# Nanobody edits against an SseB N-terminal domain protein

The binder covers a surface where a helical region, strands and several loops meet, mixing nonpolar side chains with a few charged ones. The target is an SseB protein N-terminal domain-containing protein from Streptomycetaceae, possibly a single domain of it, and the binder is a 120-residue nanobody.

Target: MELTAEIAAIRAGGGDPARLVGEFRRTALFVPFAVGDDGSHEGLMSAVTGGIRWFYAFTDEQALARFAVARADADRSWEYLSILGARLTDAVIPLVDGPAGVAVNVADEDGSMFFPPVSGIVPDAYAVDVDPAGAA

Starting nanobody: QVQLVESGGGLVQAGGSLRLSCAASGFTFSFYLMGWYRQAPGKQRELVAAIDFGGSTDYADFVEGRFTISRGNAKNTVYLQMNSLSVEDTAVYYCATRNAFQPDPSNYYWGQGTQVTVSS

Here is the predicted structure of the unmutated complex.
């Protein structure tokens, strides 16, 4: 089942969280680059809220376009990385200072979904809900 | 299926303390947010405290620093430590949860509730 269908199932009060996460991991997502004042790429676009950095990810170019419109910035050329959800959580997020998650299709009224930095979504070393291994 | 069982309620004198527990049965505890709500006779159910997956807490104004919510991730349990209790705290206290993936929740799961009675 496609990621958008799993999102819809969860939002409707059904669905299966484990299946949702699995489909997210197997989905190629479009993640826009943040652009600096000089027009250069400053990494992947994200926002910090509640102490968590949220990378913006989109299931297709139309979802990204809706986001661009919502920001009143649709005239700009939007460059993006195409990346599997699994690579975002397993390779990109570990490189970020502090906890990070992925916000999918945030401009979609009934189609958005947030993947928080918790056990089962990001590696346990970077999950906010896993106590550090008891060394002492 | 998510199942919530509250315990720790009872009768306590004003100024006393109680510790409520909520045992959650669920394979994916990390995928849910937890909270405590209460309902006094003749009043609407109201939020008391919430805790997110990162341990960040939110308290209703009436708590005034007297209550502490916490979660024991290894035990799939959430707690409410209630200090300096007054008769106005008398209510049925409910544990509640919802999925952590939606910014705007579509459904909550509720426990059966545990009675807290504060005598003057």
């Amino acid at each position: 089942m496609e990621l958008t269908a799993e999102i819809a199932a969860i939002r409707a009060g059904g669905g299966d969280p484990a299946r949702l996460v699995g489909e997210f991991r197997r989905t190629a997502l479009f993640v826009p680059f943040a652009v600096g004042d000089d027009g250069s790429h400053e990494g992947l676009m994200s926002a910090v809220t509640g102490g968590i950095r949220w990378f913006y990810a989109f299931t297709d170019e139309q979802a990204l376009a809706r986001f661009a419109v919502a920001r009143a910035d649709a005239d700009r050329s939007w460059e993006y990385l195409s990346i599997l959800g699994a690579r975002l959580t397993d390779a990109v997020i570990p490189l970020v200072d502090g906890p990070a998650g992925v916000a999918v299709n945030v401009a979609d009224e009934d189609g958005s979904m947030f993947f928080p930095p918790v056990s089962g979504i990001v590696p346990d070393a970077y999950a906010v809900d896993v106590d550090p291994a008891g060394a002492a | 299926q998510v199942q919530l069982v509250e315990s720790g309620g009872g009768l306590v004198q004003a100024g006393g303390s109680l510790r409520l527990s909520c045992a959650a049965s669920g394979f994916t505890f990390s995928f849910y947010l937890m909270g405590w709500y209460r309902q006094a006779p003749g009043k609407q159910r109201e939020l008391v405290a919430a805790i997110d997956f990162g341990g960040s807490t939110d308290y209703a104004d009436f708590v005034e620093g007297r209550f502490t919510i916490s979660r024991g991730n290894a035990k799939n349990t959430v707690y409410l430590q209630m200090n300096s209790l007054s008769v106005e705290d008398t209510a049925v206290y409910y544990c509640a949860t919802r999925n952590a993936f939606q910014p705007d929740p579509s459904n909550y799961y509720w426990g059966q509730g545990t009675q807290v009675t504060v005598s003057s």

All structures and outcomes here are computed, not measured in an assay. Numbering is sequential along each chain and follows no antibody scheme. Each candidate is compared with its parent, the best design so far.

## Ser30 to Asp

Binder Ser30, in CDR1, rests against target Val118 and hydrogen-bonds to Asp129. Changing it to Asp is a large loss for predicted binding. No reliable pose emerges, plausibly because the new carboxylate repels target Asp129.

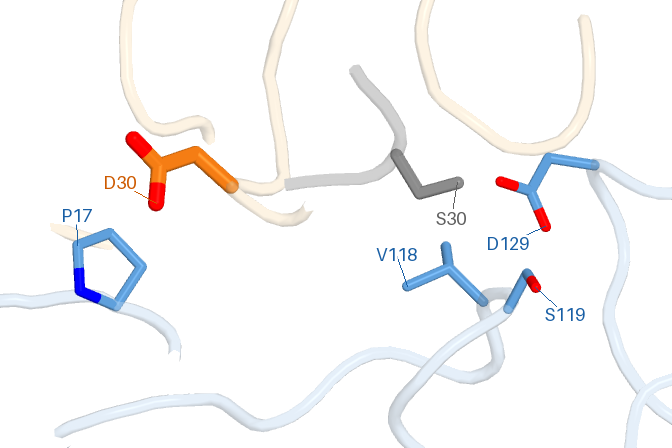
Ser30 to Asp overlaid on the parent's pose, with the old side chain gray, the new one orange, and target Val118 and Asp129 blue. Dashes in these pictures mark polar contacts in a single prediction; some don't hold up in repeat predictions, and the text doesn't count them.

## Phe31 to Trp

Binder Phe31, in CDR1, contacts target Pro17, Val21, Val118, Gly120 and Ile121. Per the model, Trp here probably boosts affinity. It trades target Val118 for Ala18 and hydrogen-bonds to the Ser119 backbone, so the indole's breadth and NH donor may both help. Elsewhere, binder Gln102 gains target Ile10, while binder Phe101 leaves target Pro17. Trp31 is carried forward.

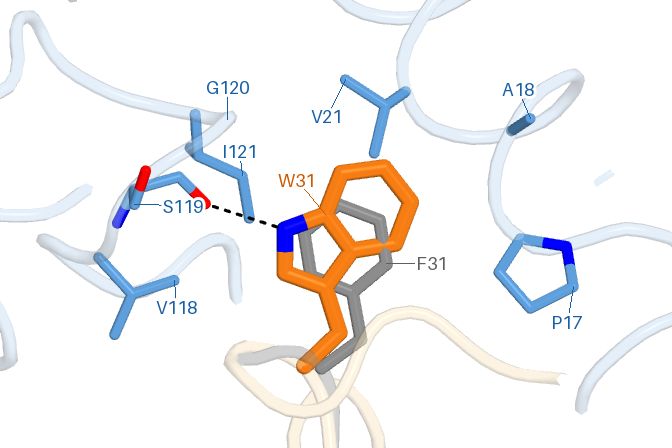
Phe31 to Trp beside target Pro17, Ala18, Val21 and Ser119.

## Trp31 to Tyr

Tyr replaces the indole that reaches target Ala18 and Ser119. The edit weakens modelled binding. Tyr hydrogen-bonds to the target's Gly120 backbone instead and regains Val118, but misses Ala18, and neighbouring contacts shift. A single ring seems to fit this site less well, so Trp31 stays.

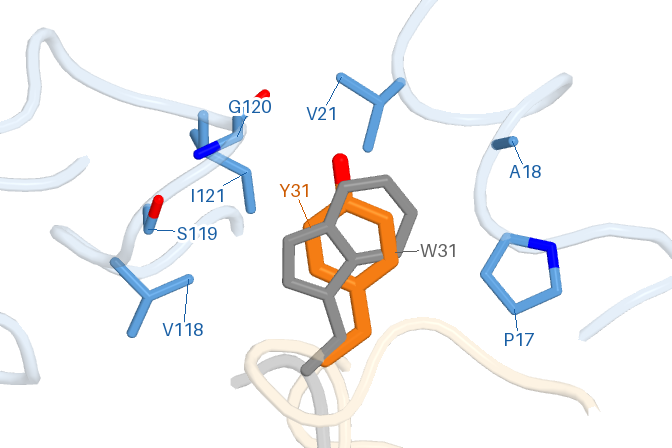
Trp31 to Tyr beside target Ala18, Val118, Ser119 and Gly120.

## Ser30 to Thr

Thr adds a methyl group to binder Ser30, which touches target Val118 and Asp129. All told, this variant is expected to bind more weakly. Thr keeps the hydrogen bond and presses against target Asp129 but loses Val118, suggesting that a branched side chain sits awkwardly here.

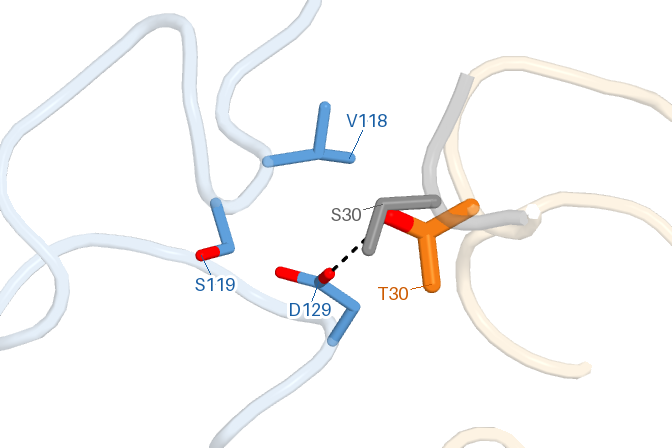
Ser30 to Thr near target Val118, Ser119 and Asp129.

## Met34 to Val

Binder Met34, in CDR1, has no steady contact with the target. Val here is predicted to weaken binding greatly, and the complex cannot be placed with confidence. Contacts do not explain this; Met34 may support the loop from within the nanobody.

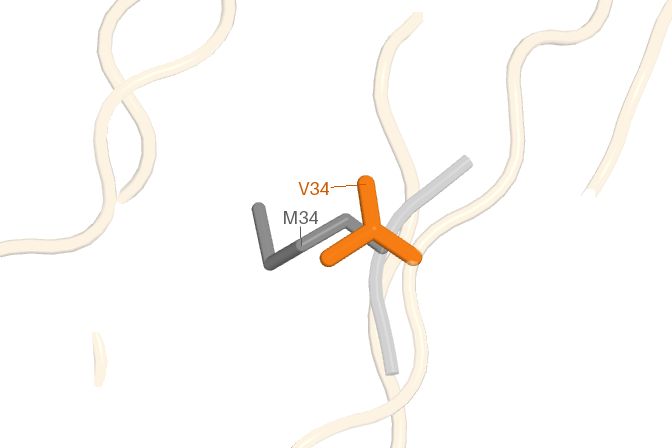
Met34 to Val, with no target residue near enough to draw.

## Gly54 to Arg

Binder Gly54, in CDR2, only grazes target Val128. The edit to Arg leaves predicted affinity about the same. Arg reaches target Gly50, Ile52 and Val128 and hydrogen-bonds to the Gly50 backbone, but the cost of ordering a long, charged side chain may cancel these gains. The parent keeps Gly54.

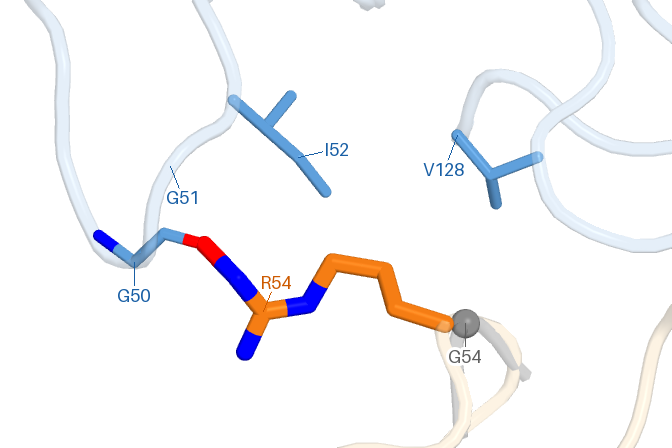
Gly54 to Arg near target Gly50, Ile52 and Val128.

## Asn107 to Asp

Binder Asn107, in CDR3, brushes target Ala12 and Gly13. Changing it to Asp is a large loss for computed binding. Only faint contact with target Gly13 remains, a change too small to explain the result. Possibly nearby backbone carbonyls suit an amide better than a negative charge.

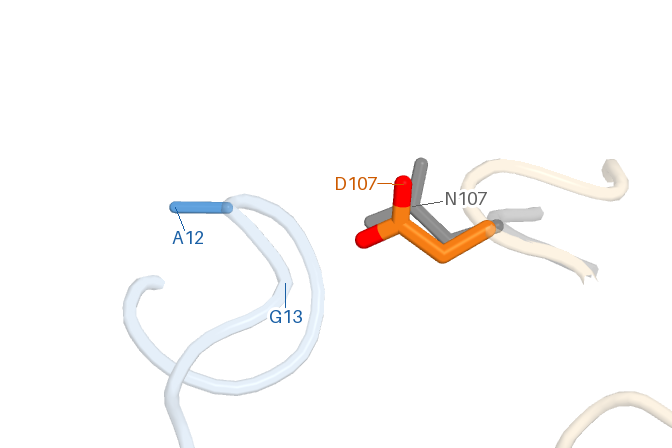
Asn107 to Asp near target Ala12 and Gly13.

## Phe53 to Tyr

Binder Phe53, in CDR2, lies against target Ile52, Pro116, Val118 and Val128. The model suggests that Tyr raises affinity. The ring touches the same residues, so contacts leave the gain unexplained, though a hydroxyl might suit a partly exposed ring edge. Tyr53 joins Trp31 in the parent.

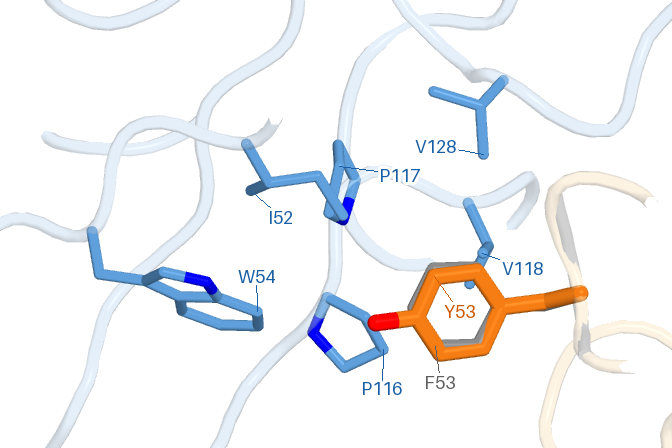
Phe53 to Tyr among target Ile52, Pro116, Val118 and Val128.

## Phe101 to Tyr

Binder Phe101, in CDR3, nestles among target Leu20, Val21, Met113, Phe115, Pro116 and Ile121, and its backbone hydrogen-bonds to that of Phe114. Tyr here sharply weakens predicted binding. No dependable pose results, probably because this nonpolar pocket offers a hydroxyl neither room nor a partner.

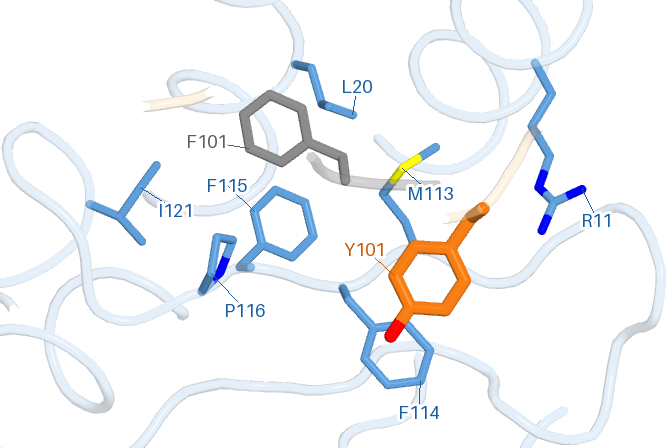
Phe101 to Tyr overlaid on the parent's pose, among target Leu20, Met113, Phe115 and Ile121.

## Gln102 to Glu

Binder Gln102, in CDR3, contacts target Ile10, Arg11 and Met113. Overall, the Glu variant is computed to bind far more weakly. Its placement is uncertain, even with positively charged target Arg11 nearby. Partly burying a carboxylate may cost more than that attraction repays.

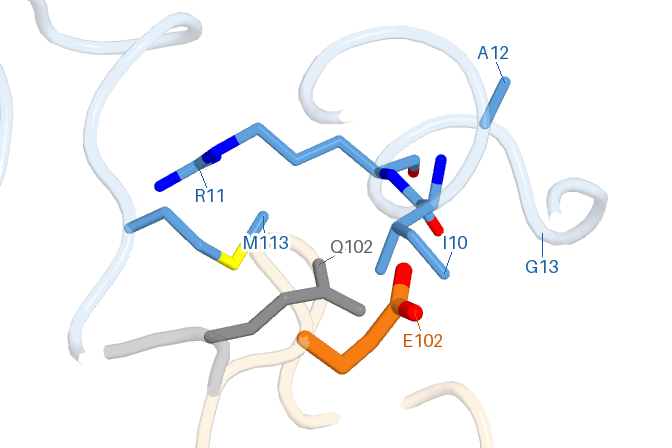
Gln102 to Glu overlaid on the parent's pose, near target Ile10, Arg11 and Met113.

## Tyr53 to Gly

Gly removes the binder ring covering target Ile52, Pro116, Val118 and Val128. The prediction is for much weaker binding. The complex has no convincing arrangement, likely because nonpolar packing disappears and CDR2 becomes more flexible.

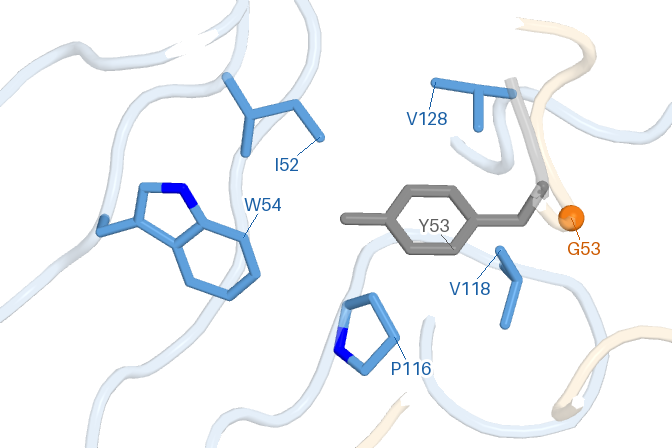
Tyr53 to Gly beside target Ile52, Pro116, Val118 and Val128.

## Asn99 to Gln

Binder Asn99, in CDR3, just reaches target Ile10. Lengthening it to Gln severely compromises modelled affinity. No trustworthy pose is found; the extra methylene may push a polar amide into nonpolar surroundings.

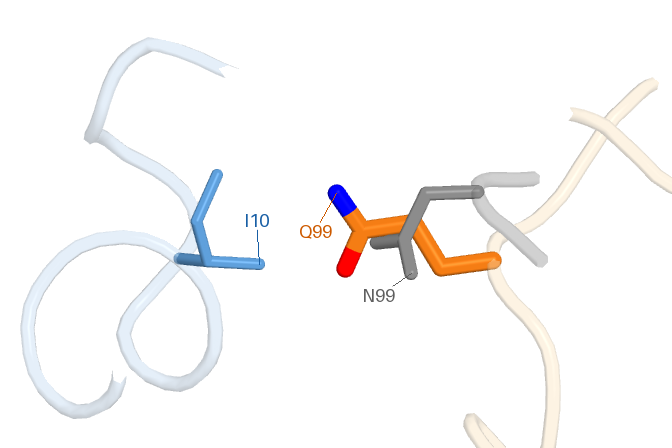
Asn99 to Gln overlaid on the parent's pose, near target Ile10.

## Asn99 to Phe

Phe replaces the same binder Asn99, with its glancing contact to target Ile10. This is a gain for predicted binding. The ring meets target Ile10, Pro17, Leu20 and Met113, apparently filling a hydrophobic patch that neither amide suits.

Its neighbours adjust too. Binder Phe101 trades target Leu20 and Val21 for Phe114 and Val118, binder Pro103 gains target Ser112, and binder Ser30 leaves target Val118. Phe99 is carried forward.

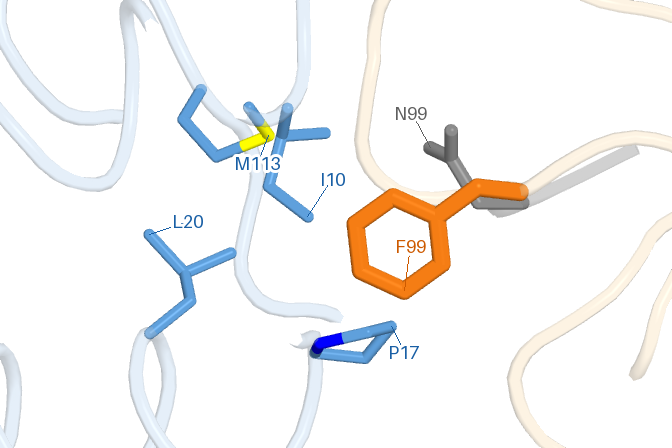
Asn99 to Phe among target Ile10, Pro17, Leu20 and Met113.

## Phe101 to Asp

Binder Phe101 now lies along target Met113 through Pro116, plus Val118 and Ile121. Per the model, Asp here probably lowers affinity drastically. No reliable pose remains, consistent with removing a ring and placing a charge in a hydrophobic pocket.

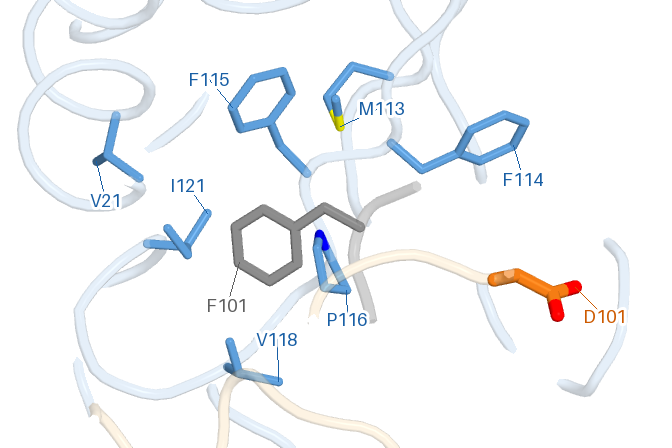
Phe101 to Asp overlaid on the parent's pose, among target Met113, Phe115, Pro116 and Ile121.

## Pro103 to Phe

Binder Pro103, in CDR3, sits against target Ser112 and Phe114. Phe here greatly weakens computed binding. It keeps only target Phe114, while binder Phe101 loses target Val118 and binder Asn107 loses a hydrogen bond to the target's Arg11 backbone. These scattered losses suggest that proline holds the loop in shape.

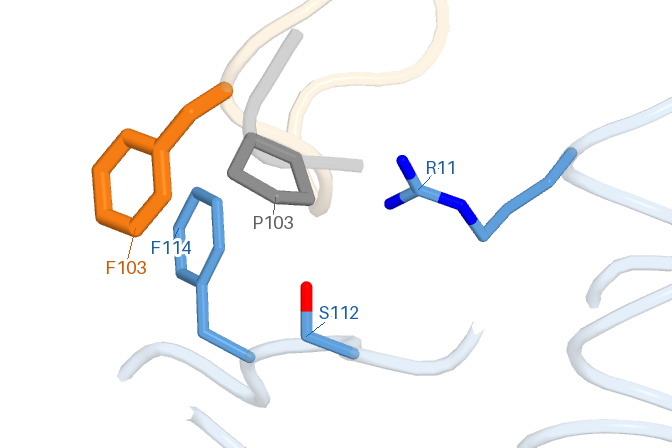
Pro103 to Phe near target Arg11, Ser112 and Phe114.

## Trp31 to Leu

Binder Trp31 spans target Pro17, Ala18, Val21, Gly120 and Ile121 and hydrogen-bonds to the Ser119 backbone. The Leu variant is expected to bind far more weakly. Its pose is unresolved. Leu lacks both a flat ring and a side-chain donor, so hydrophobicity alone appears insufficient.

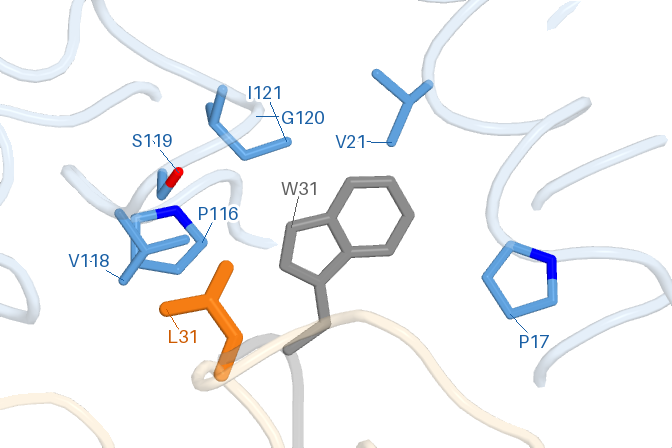
Trp31 to Leu overlaid on the parent's pose, near target Pro17, Val21, Ser119 and Ile121.

## Phe31 to Trp, Phe53 to Tyr and Asn99 to Phe together

The best design in the series carries these three edits. It ranks far above the start in predicted binding, and its interface is modelled with confidence.

Final nanobody: QVQLVESGGGLVQAGGSLRLSCAASGFTFSWYLMGWYRQAPGKQRELVAAIDYGGSTDYADFVEGRFTISRGNAKNTVYLQMNSLSVEDTAVYYCATRFAFQPDPSNYYWGQGTQVTVSS

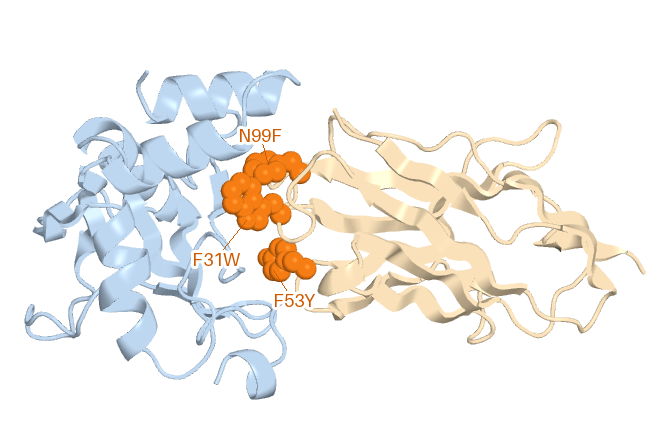
The whole final complex, with the target pale blue, the binder pale orange, and binder Trp31, Tyr53 and Phe99 as orange spheres.

## What this target wants from a binder

The predictions favor aromatic side chains from all three CDRs. Binder Trp31 bridges the target helix at Pro17 to Val21 and the loop around Ser119, while binder Tyr53 covers target Pro116, Val118 and Val128. Binder Phe99 fills the patch between target Ile10 and Leu20. Binder Phe101 supplies a nonpolar ring beside target Phe115 and pairs its backbone with that of Phe114.

Around this core, the predictions favor a small hydroxyl at binder position 30, neutral amides at 102 and 107, and keeping Met34 and Pro103, probably for loop shape. In the final model, binder Asn73 hydrogen-bonds to the target's Asp129 backbone and binder Asp104 forms a salt bridge with target Arg11, though no candidate tests either. Binder position 54 tolerates Arg without benefit.

On the binder, the predictions argue against acids at 30, 101, 102 and 107, branching at 30, smaller side chains at 31, removing the ring at 53, amides at 99, and a hydroxyl on the ring at 101.